# Shaping a nanobody against a plant lipid-transfer protein

The target is a non-specific lipid-transfer protein from the Malvaceae, and the binder is a 126-residue nanobody.

Target: MGLSWYLGVVGLVVLVSTASSVHGMTCQQALTELSPCGPFLRDMAPSPAAPCCTAVSDVNAAASTTQARRDLCECFEKNASAYGVKPEKAKLLPGLCGVTVPVPIDPTVNCKTIK

Starting design: QVQLVESGGGPVEAGGSLRLSCAASGRNVGYLDMAWFRQAPGKEREFLSVLFSGSGSTSIADSVKGRFTMSRDPAKITVYLQMNGLKPEDTAVYYCAAYFLFPVDPALAAKLALDWGQGTQVTVSS

Backbone model:
């Protein structure tokens, strides 16, 4: 009678673990890497700092699979409003850094359309 | 990887002072917004103060304004919480937290921290 509860709990823990990116960057890791971009994204600096652009390039390179790119898209979508990220600044960031990204840094994008 | 280590807690008599430190290590830690929280027994974590990495400015919660101040070392890897006029109700575990950007609404701050320190106990005797 207690065995089915244990199996349910173990299964839930395994599903949470396997939802993590295998070779990708977690949402927390991506936000930590992108911290130098914060002032630009909140319109507190006129341009992205050099470490911001390095981070954009690194995060883009880490997003090597469709699932990794969708996971990062969801990360940005979930957090941008709470952080006060300006969507117009987020849209400009890859171009200002000279990076062509398959994952838009844009909180308004439908992440399910990402390939 | 950001790592945060608090120190400087301990027992103190009412009316006394303590200075807490939070040392941050990891890549680009100087760009993170940093905040102090506390958690008294049986209560939720309470926001106390934030330091904004870009401007260096701080904001202090009304509950401790005038008694607590926050500052940062010149290398931008350690933040401090200076606590004066301590009262028994200040007894809590004090935590630092790091942020990509501190949220517009402080009520969301506990959920949006990128990382937390282990906490340092402050115990104020009457």
């Amino acid at each position: 009678m207690g065995l089915s509860w244990y199996l349910g709990v173990v299964g839930l823990v395994v599903l949470v673990s396997t939802a993590s990116s295998v070779h990708g960057m977690t949402c927390q890791q991506a936000l930590t890497e992108l911290s130098p971009c914060g002032p630009f994204l909140r319109d507190m600096a006129p341009s992205p700092a050099a470490p911001c652009c390095t981070a954009v390039s690194d995060v883009n390179a880490a997003a090597s699979t469709t699932q990794a790119r969708r996971d990062l898209c969801e990360c940005f979508e979930k957090n941008a409003s709470a952080y006060g990220v300006k969507p117009e600044k987020a849209k400009l960031l890859p171009g200002l850094c000279g990076v062509t990204v398959p994952v838009p840094i844009d909180p308004t994008v439908n992440c399910k359309t990402i390939k | 990887q950001v790592q945060l280590v608090e120190s400087g807690g301990g027992p103190v008599e009412a009316g006394g002072s303590l200075r807490l430190s939070c040392a941050a290590s990891g890549r680009n830690v100087g760009y993170l917004d940093m905040a102090w929280f506390r958690q008294a027994p049986g209560k939720e974590r309470e926001f106390l103060s934030v330091l904004f990495s870009g401007s260096g400015s701080t904001s202090i919660a009304d509950s401790v304004k005038g008694r607590f101040t926050m500052s940062r070392d010149p290398a931008k890897i350690t933040v401090y919480l200076q606590m004066n006029g301590l009262k028994p109700e200040d007894t809590a575990v004090y935590y630092c937290a790091a942020y990509f950007l501190f949220p517009v609404d402080p009520a969301l701050a506990a959920k949006l921290a990128l990382d937390w320190g282990q906490g340092t106990q402050v115990t104020v005797s009457s």

Numbering runs sequentially along each chain rather than following an antibody scheme. The structures are models and the effects on binding are computed estimates, none tested by experiment.

The nanobody sits on a mostly helical face of the target. In CDR1, R27 forms salt bridges with the target's E33 and D58, while N28, Y31 and L32 cover its S35, P36 and P51. In CDR3, F100 lies against the target's L31, L34, S35 and Y83, with L101 alongside. The backbones of binder residues F102, V104, L112 and L114 hydrogen-bond to the target's R42, A82, Y83 and Q28, respectively.

## 1. L to A at position 114

In CDR3, L114 rests against the target's Q28, L31 and T32, and its backbone hydrogen-bonds to Q28. Alanine here yields a binder predicted to be looser, so the starting design remains the running best. The variant cannot be placed reliably, though losing most of a hydrophobic side chain is a plausible cause.

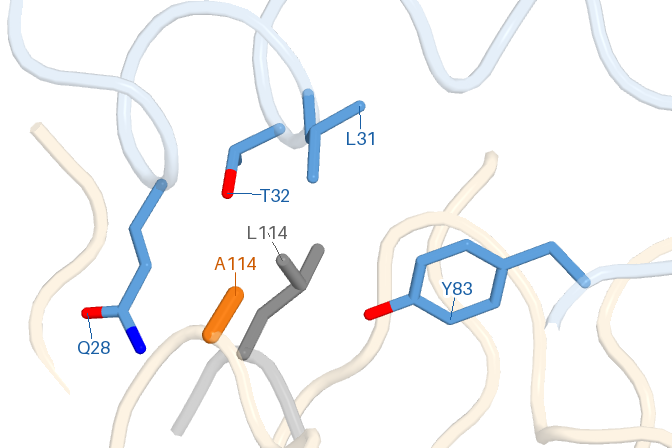
L to A at position 114 beside target Q28, L31, T32 and Y83, with the old side chain gray, the new one orange and target residues blue. Each close-up shows one of several predicted models, with close polar atoms joined by dashes; only those that persist from model to model count as bonds in the text.

## 2. L to I at position 32

L32, in CDR1, leans on the target's S35. The isoleucine variant is a weaker binder than the running best in the model, and is dropped. It only grazes S35, perhaps because branching nearer the backbone shortens its reach.

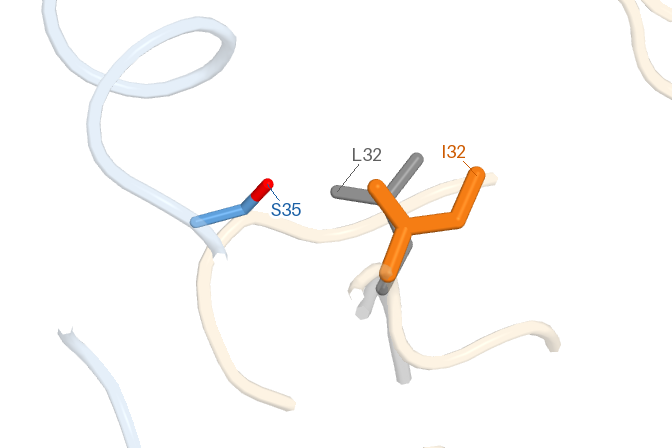
L to I at position 32, with target S35.

## 3. L to D at position 114

Aspartate now replaces the leucine that contacts the target's Q28, L31 and T32. This design is predicted to underperform the running best by a wide margin, and is discarded. Its placement is too uncertain to read contacts from, but desolvating a carboxylate beside the target's L31 would probably be costly.

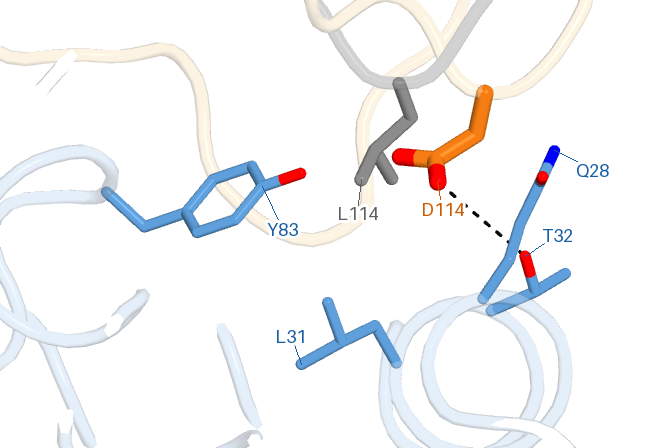
L to D at position 114, with target Q28, L31, T32 and Y83.

## 4. V to L at position 104

V104, in CDR3, shares a main-chain hydrogen bond with the target's A82. With leucine, the binder is expected to hold the target about as before, and valine stays. The bond gives way to a contact with the target's G84, while the binder's R27 settles against E33. These changes may roughly cancel.

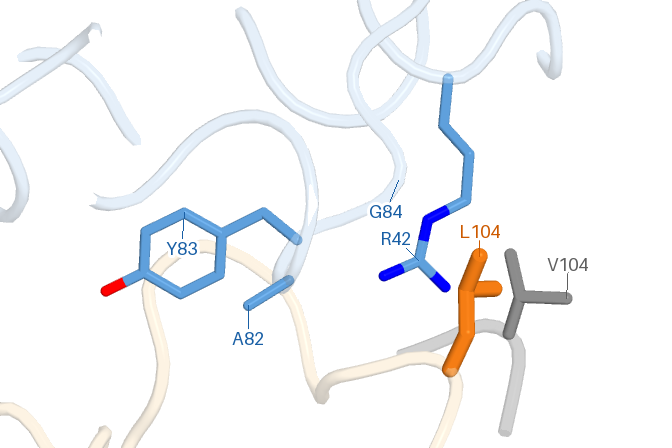
V to L at position 104, with target R42, A82, Y83 and G84.

## 5. D to H at position 115

D115, in CDR3, only brushes the target's Q28. In silico, the histidine variant's affinity improves, and it becomes the running best. H115 lies against the target's Q28 and T32 and hydrogen-bonds to T32. An imidazole offers both a flat surface and polar nitrogens, which likely suits these uncharged polar neighbors.

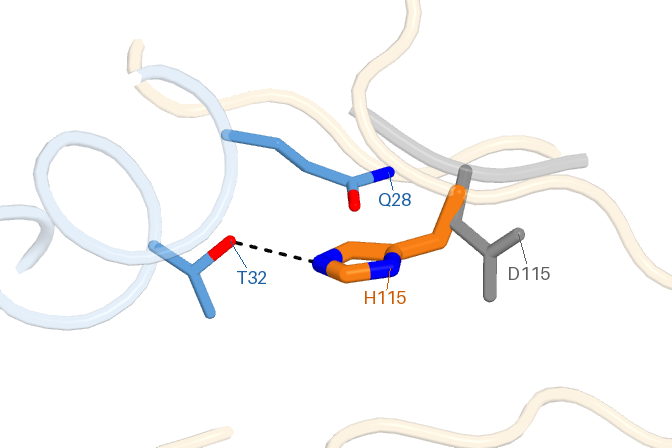
D to H at position 115, with target Q28 and T32.

## 6. N to Y at position 28

The binder's N28, in CDR1, touches the target's P36. Between the running best and the tyrosine variant, the prediction favors neither, so asparagine stays. Tyrosine reaches the target's P51 as well as P36. Aromatic rings often stack well on prolines, but here the added contact brings no evident gain.

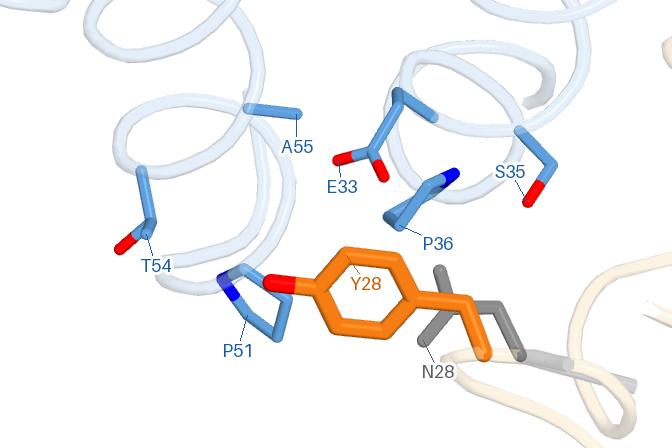
N to Y at position 28, with target E33, S35, P36, P51, T54 and A55.

## 7. L to R at position 101

L101, in CDR3, contacts the target's G38, R42 and Y83. Arginine yields a binder predicted to be equivalent to the running best, and is not adopted. It still meets R42 and Y83, but brings its positive charge close to R42, and the binder's F102 loses its backbone bond to that residue. A new contact from the binder's L112 to the target's A82 may partly compensate.

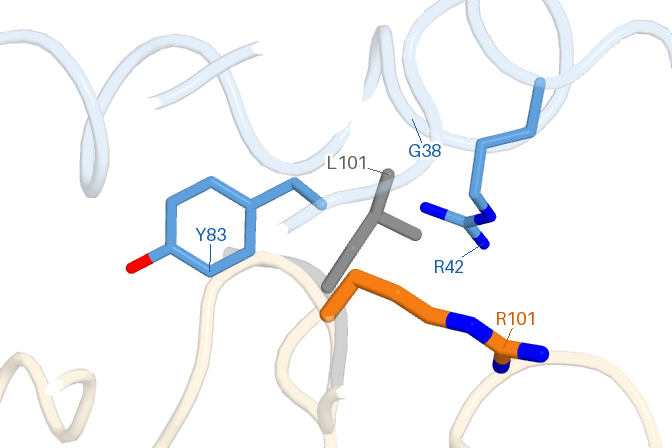
L to R at position 101, with target G38, R42 and Y83.

## 8. L to Y at position 112

L112, in CDR3, rests on the target's Y83 and hydrogen-bonds to it through the backbone. The tyrosine variant is computed to be a stronger binder and takes over as the running best. Y112 keeps both interactions and extends onto the target's A82. The broader ring probably covers this helix end better, enough to outweigh a lost salt bridge between the binder's R27 and the target's D58.

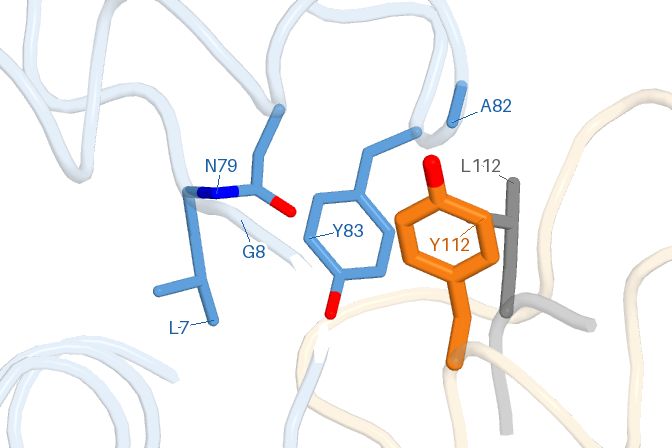
L to Y at position 112, with target L7, G8, N79, A82 and Y83.

## 9. L to I at position 101

Isoleucine replaces the leucine lying against the target's G38, R42 and Y83. The design falls far below the running best in predicted binding, and is dropped. It touches the same three residues, while the binder's F102 loses its bond to R42. Arginine lost that bond without a net penalty, so the contacts do not explain the drop. Isoleucine's β-branch may strain the loop.

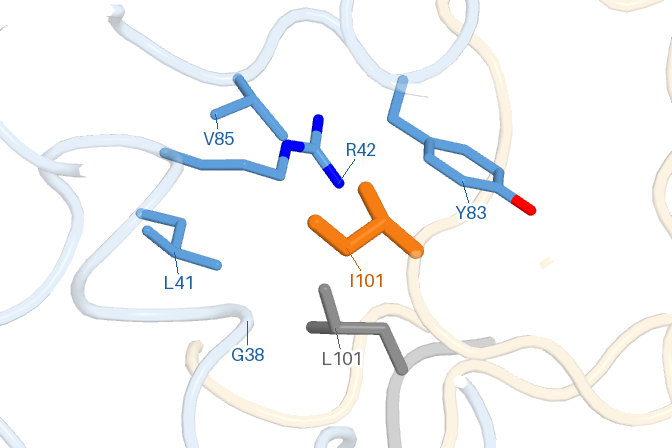
L to I at position 101, with target G38, L41, R42, Y83 and V85.

## 10. P to I at position 103

P103, in CDR3, makes only glancing contact with the target's R42 and A82. With isoleucine, the binder is expected to hold the target much less tightly, so proline stays. I103 lies against the target's A82 and Y83, and the binder's R27 regains its bridge to D58. These gains cannot explain the result, and I suspect proline's ring helps hold the loop in shape.

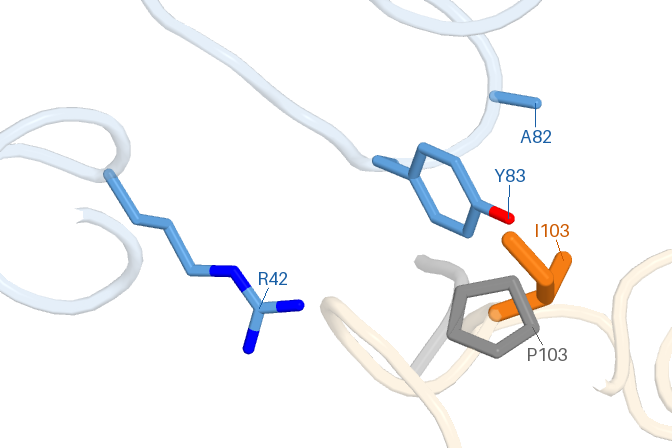
P to I at position 103, with target R42, A82 and Y83.

## 11. L to G at position 101

Glycine removes the side chain with which L101 meets the target's G38, R42 and Y83. Computed affinity rises, and this design becomes the running best. G101 only skims R42 and Y83, but other binder residues gain: D33 forms a salt bridge with the target's R42, F100 reaches G38, and Y31 reaches A49. Removing bulk seems to let the surrounding residues settle closer.

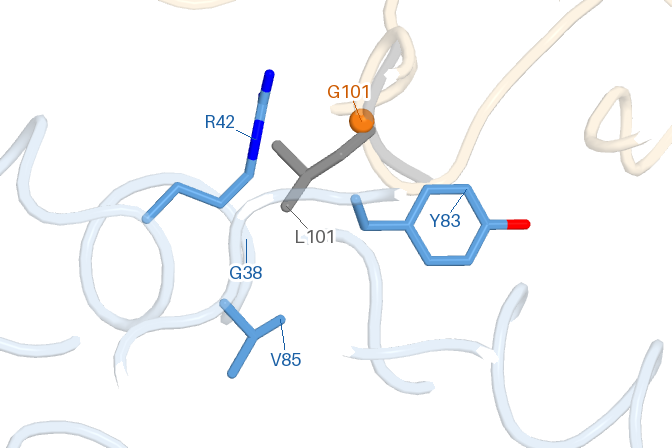
L to G at position 101, with target G38, R42, Y83 and V85.

## 12. L to F at position 114

In the running best, L114 touches the target's L31 and keeps its backbone bond to Q28. Against the phenylalanine variant, the running best is by far the better predicted binder, and is retained. F114 contacts the target's L31 and T32 but loses the Q28 bond. The binder's L32, F102 and Y112 also lose their links to S35, R42 and N79, respectively. The ring is probably too bulky, which, together with alanine and aspartate, suggests a site needing a mid-sized hydrophobic group.

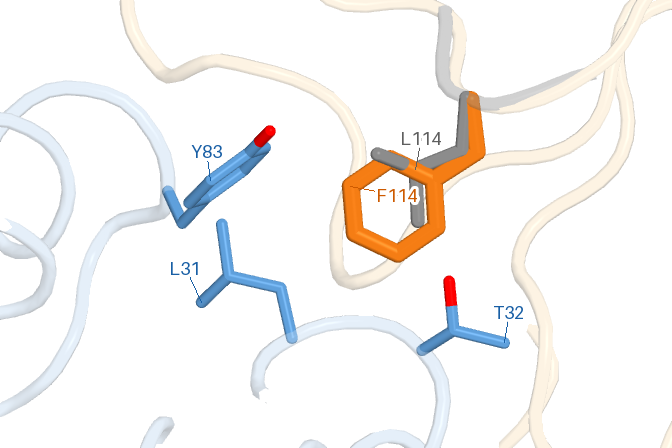
L to F at position 114, with target L31, T32 and Y83 and the old binder superposed on the new pose.

## 13. G to D at position 54

G54, in CDR2, has no consistent contact with the target. Aspartate yields about the same predicted binding, and glycine stays. D54 just reaches the target's M44, while the binder's Y31 loses A49. The position appears peripheral, with no charged partner for the carboxylate.

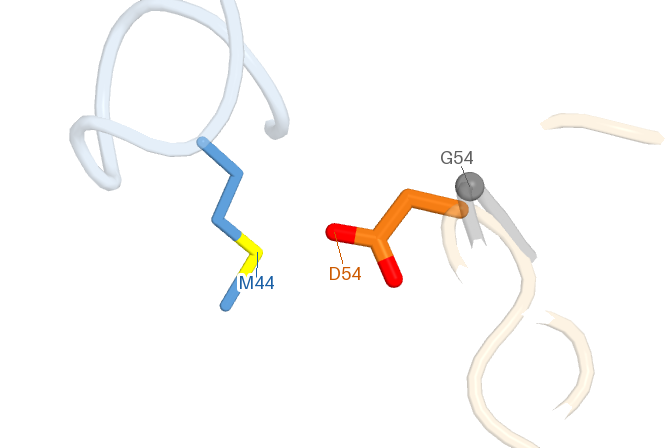
G to D at position 54, with target M44.

## 14. Y to L at position 31

The binder's Y31, in CDR1, spans the target's S35, P36, A49 and P51. The leucine variant is a much weaker binder in the model, and is discarded. The nanobody docks differently, with the new leucine against the target's L31. Tyrosine's ring, spread over two prolines, probably helps fix the binder's orientation.

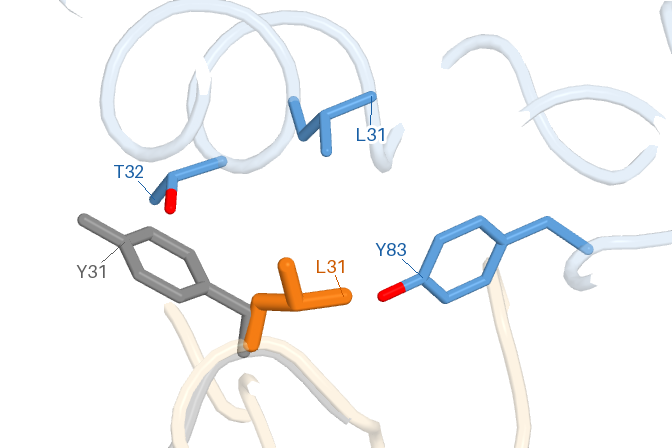
Y to L at binder position 31, with target L31, T32 and Y83 and the old binder superposed on the new pose.

## 15. G to S at position 101

G101 lightly touches the target's R42 and Y83. Serine is predicted to match the running best, so glycine is kept. S101 contacts both residues and hydrogen-bonds to R42. Meanwhile the binder's D33 loses its bridge to R42, Y31 loses A49, and L32 loses S35. A small polar side chain apparently repays about what it displaces.

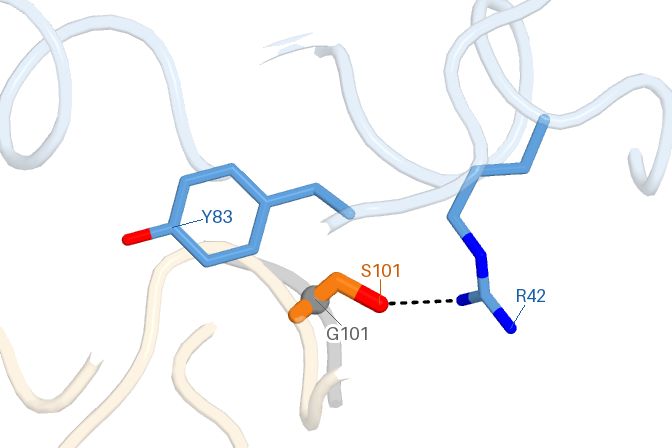
G to S at position 101, with target R42 and Y83.

## 16. Y to F at position 112

Y112 now covers the target's N79, A82 and Y83, with its backbone bond to Y83 intact. With phenylalanine, the binder is expected to hold the target much as before, and tyrosine stays. Every one of those contacts survives, suggesting that the ring does the work and the hydroxyl adds little.

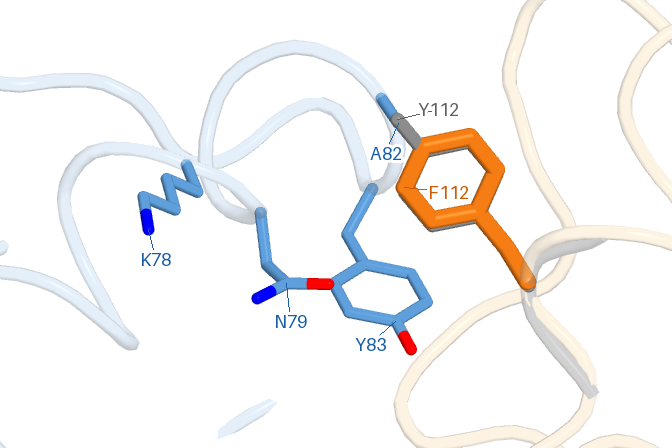
Y to F at position 112, with target K78, N79, A82 and Y83.

## The best design and what the target favors

The best overall is design 11, which carries D to H at position 115, L to Y at position 112 and L to G at position 101. It is predicted to bind far better than the starting design, and its interface is modeled with confidence.

Final design: QVQLVESGGGPVEAGGSLRLSCAASGRNVGYLDMAWFRQAPGKEREFLSVLFSGSGSTSIADSVKGRFTMSRDPAKITVYLQMNGLKPEDTAVYYCAAYFGFPVDPALAAKYALHWGQGTQVTVSS

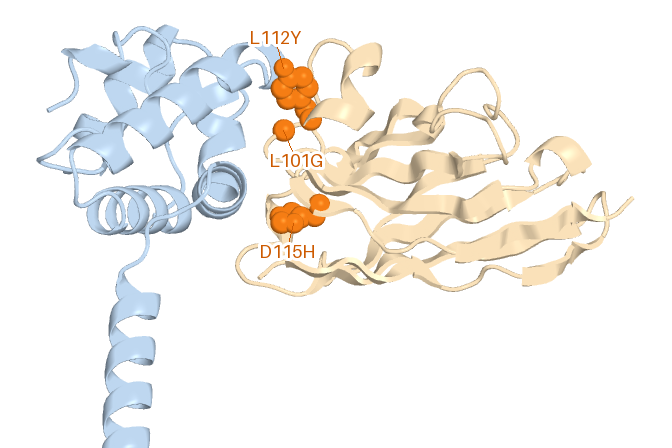
The whole final complex, with the target pale blue, the binder pale orange and side chains that differ from the start as orange spheres.

The predictions favor aromatic rings at two binder positions: tyrosine at 31, over the target's P36 and P51, and tyrosine or phenylalanine at 112, over its N79, A82 and Y83. Binder F100 sits centrally, although it was never varied. Near the target's Q28, L31 and T32, the models prefer leucine at 114 and a hydrogen-bonding histidine at 115. Position 101 does best with glycine or serine, and glycine leaves room for the binder's D33 to pair with the target's R42.

The predictions argue against isoleucine at binder positions 32, 101 and 103, leucine at 31, and alanine, aspartate or phenylalanine at 114. The replacements tried at 28, 54 and 104 make little difference. Added contact alone is a poor guide here, and the models seem to favor side chains that fit while letting the rest of CDR1 and CDR3 stay seated.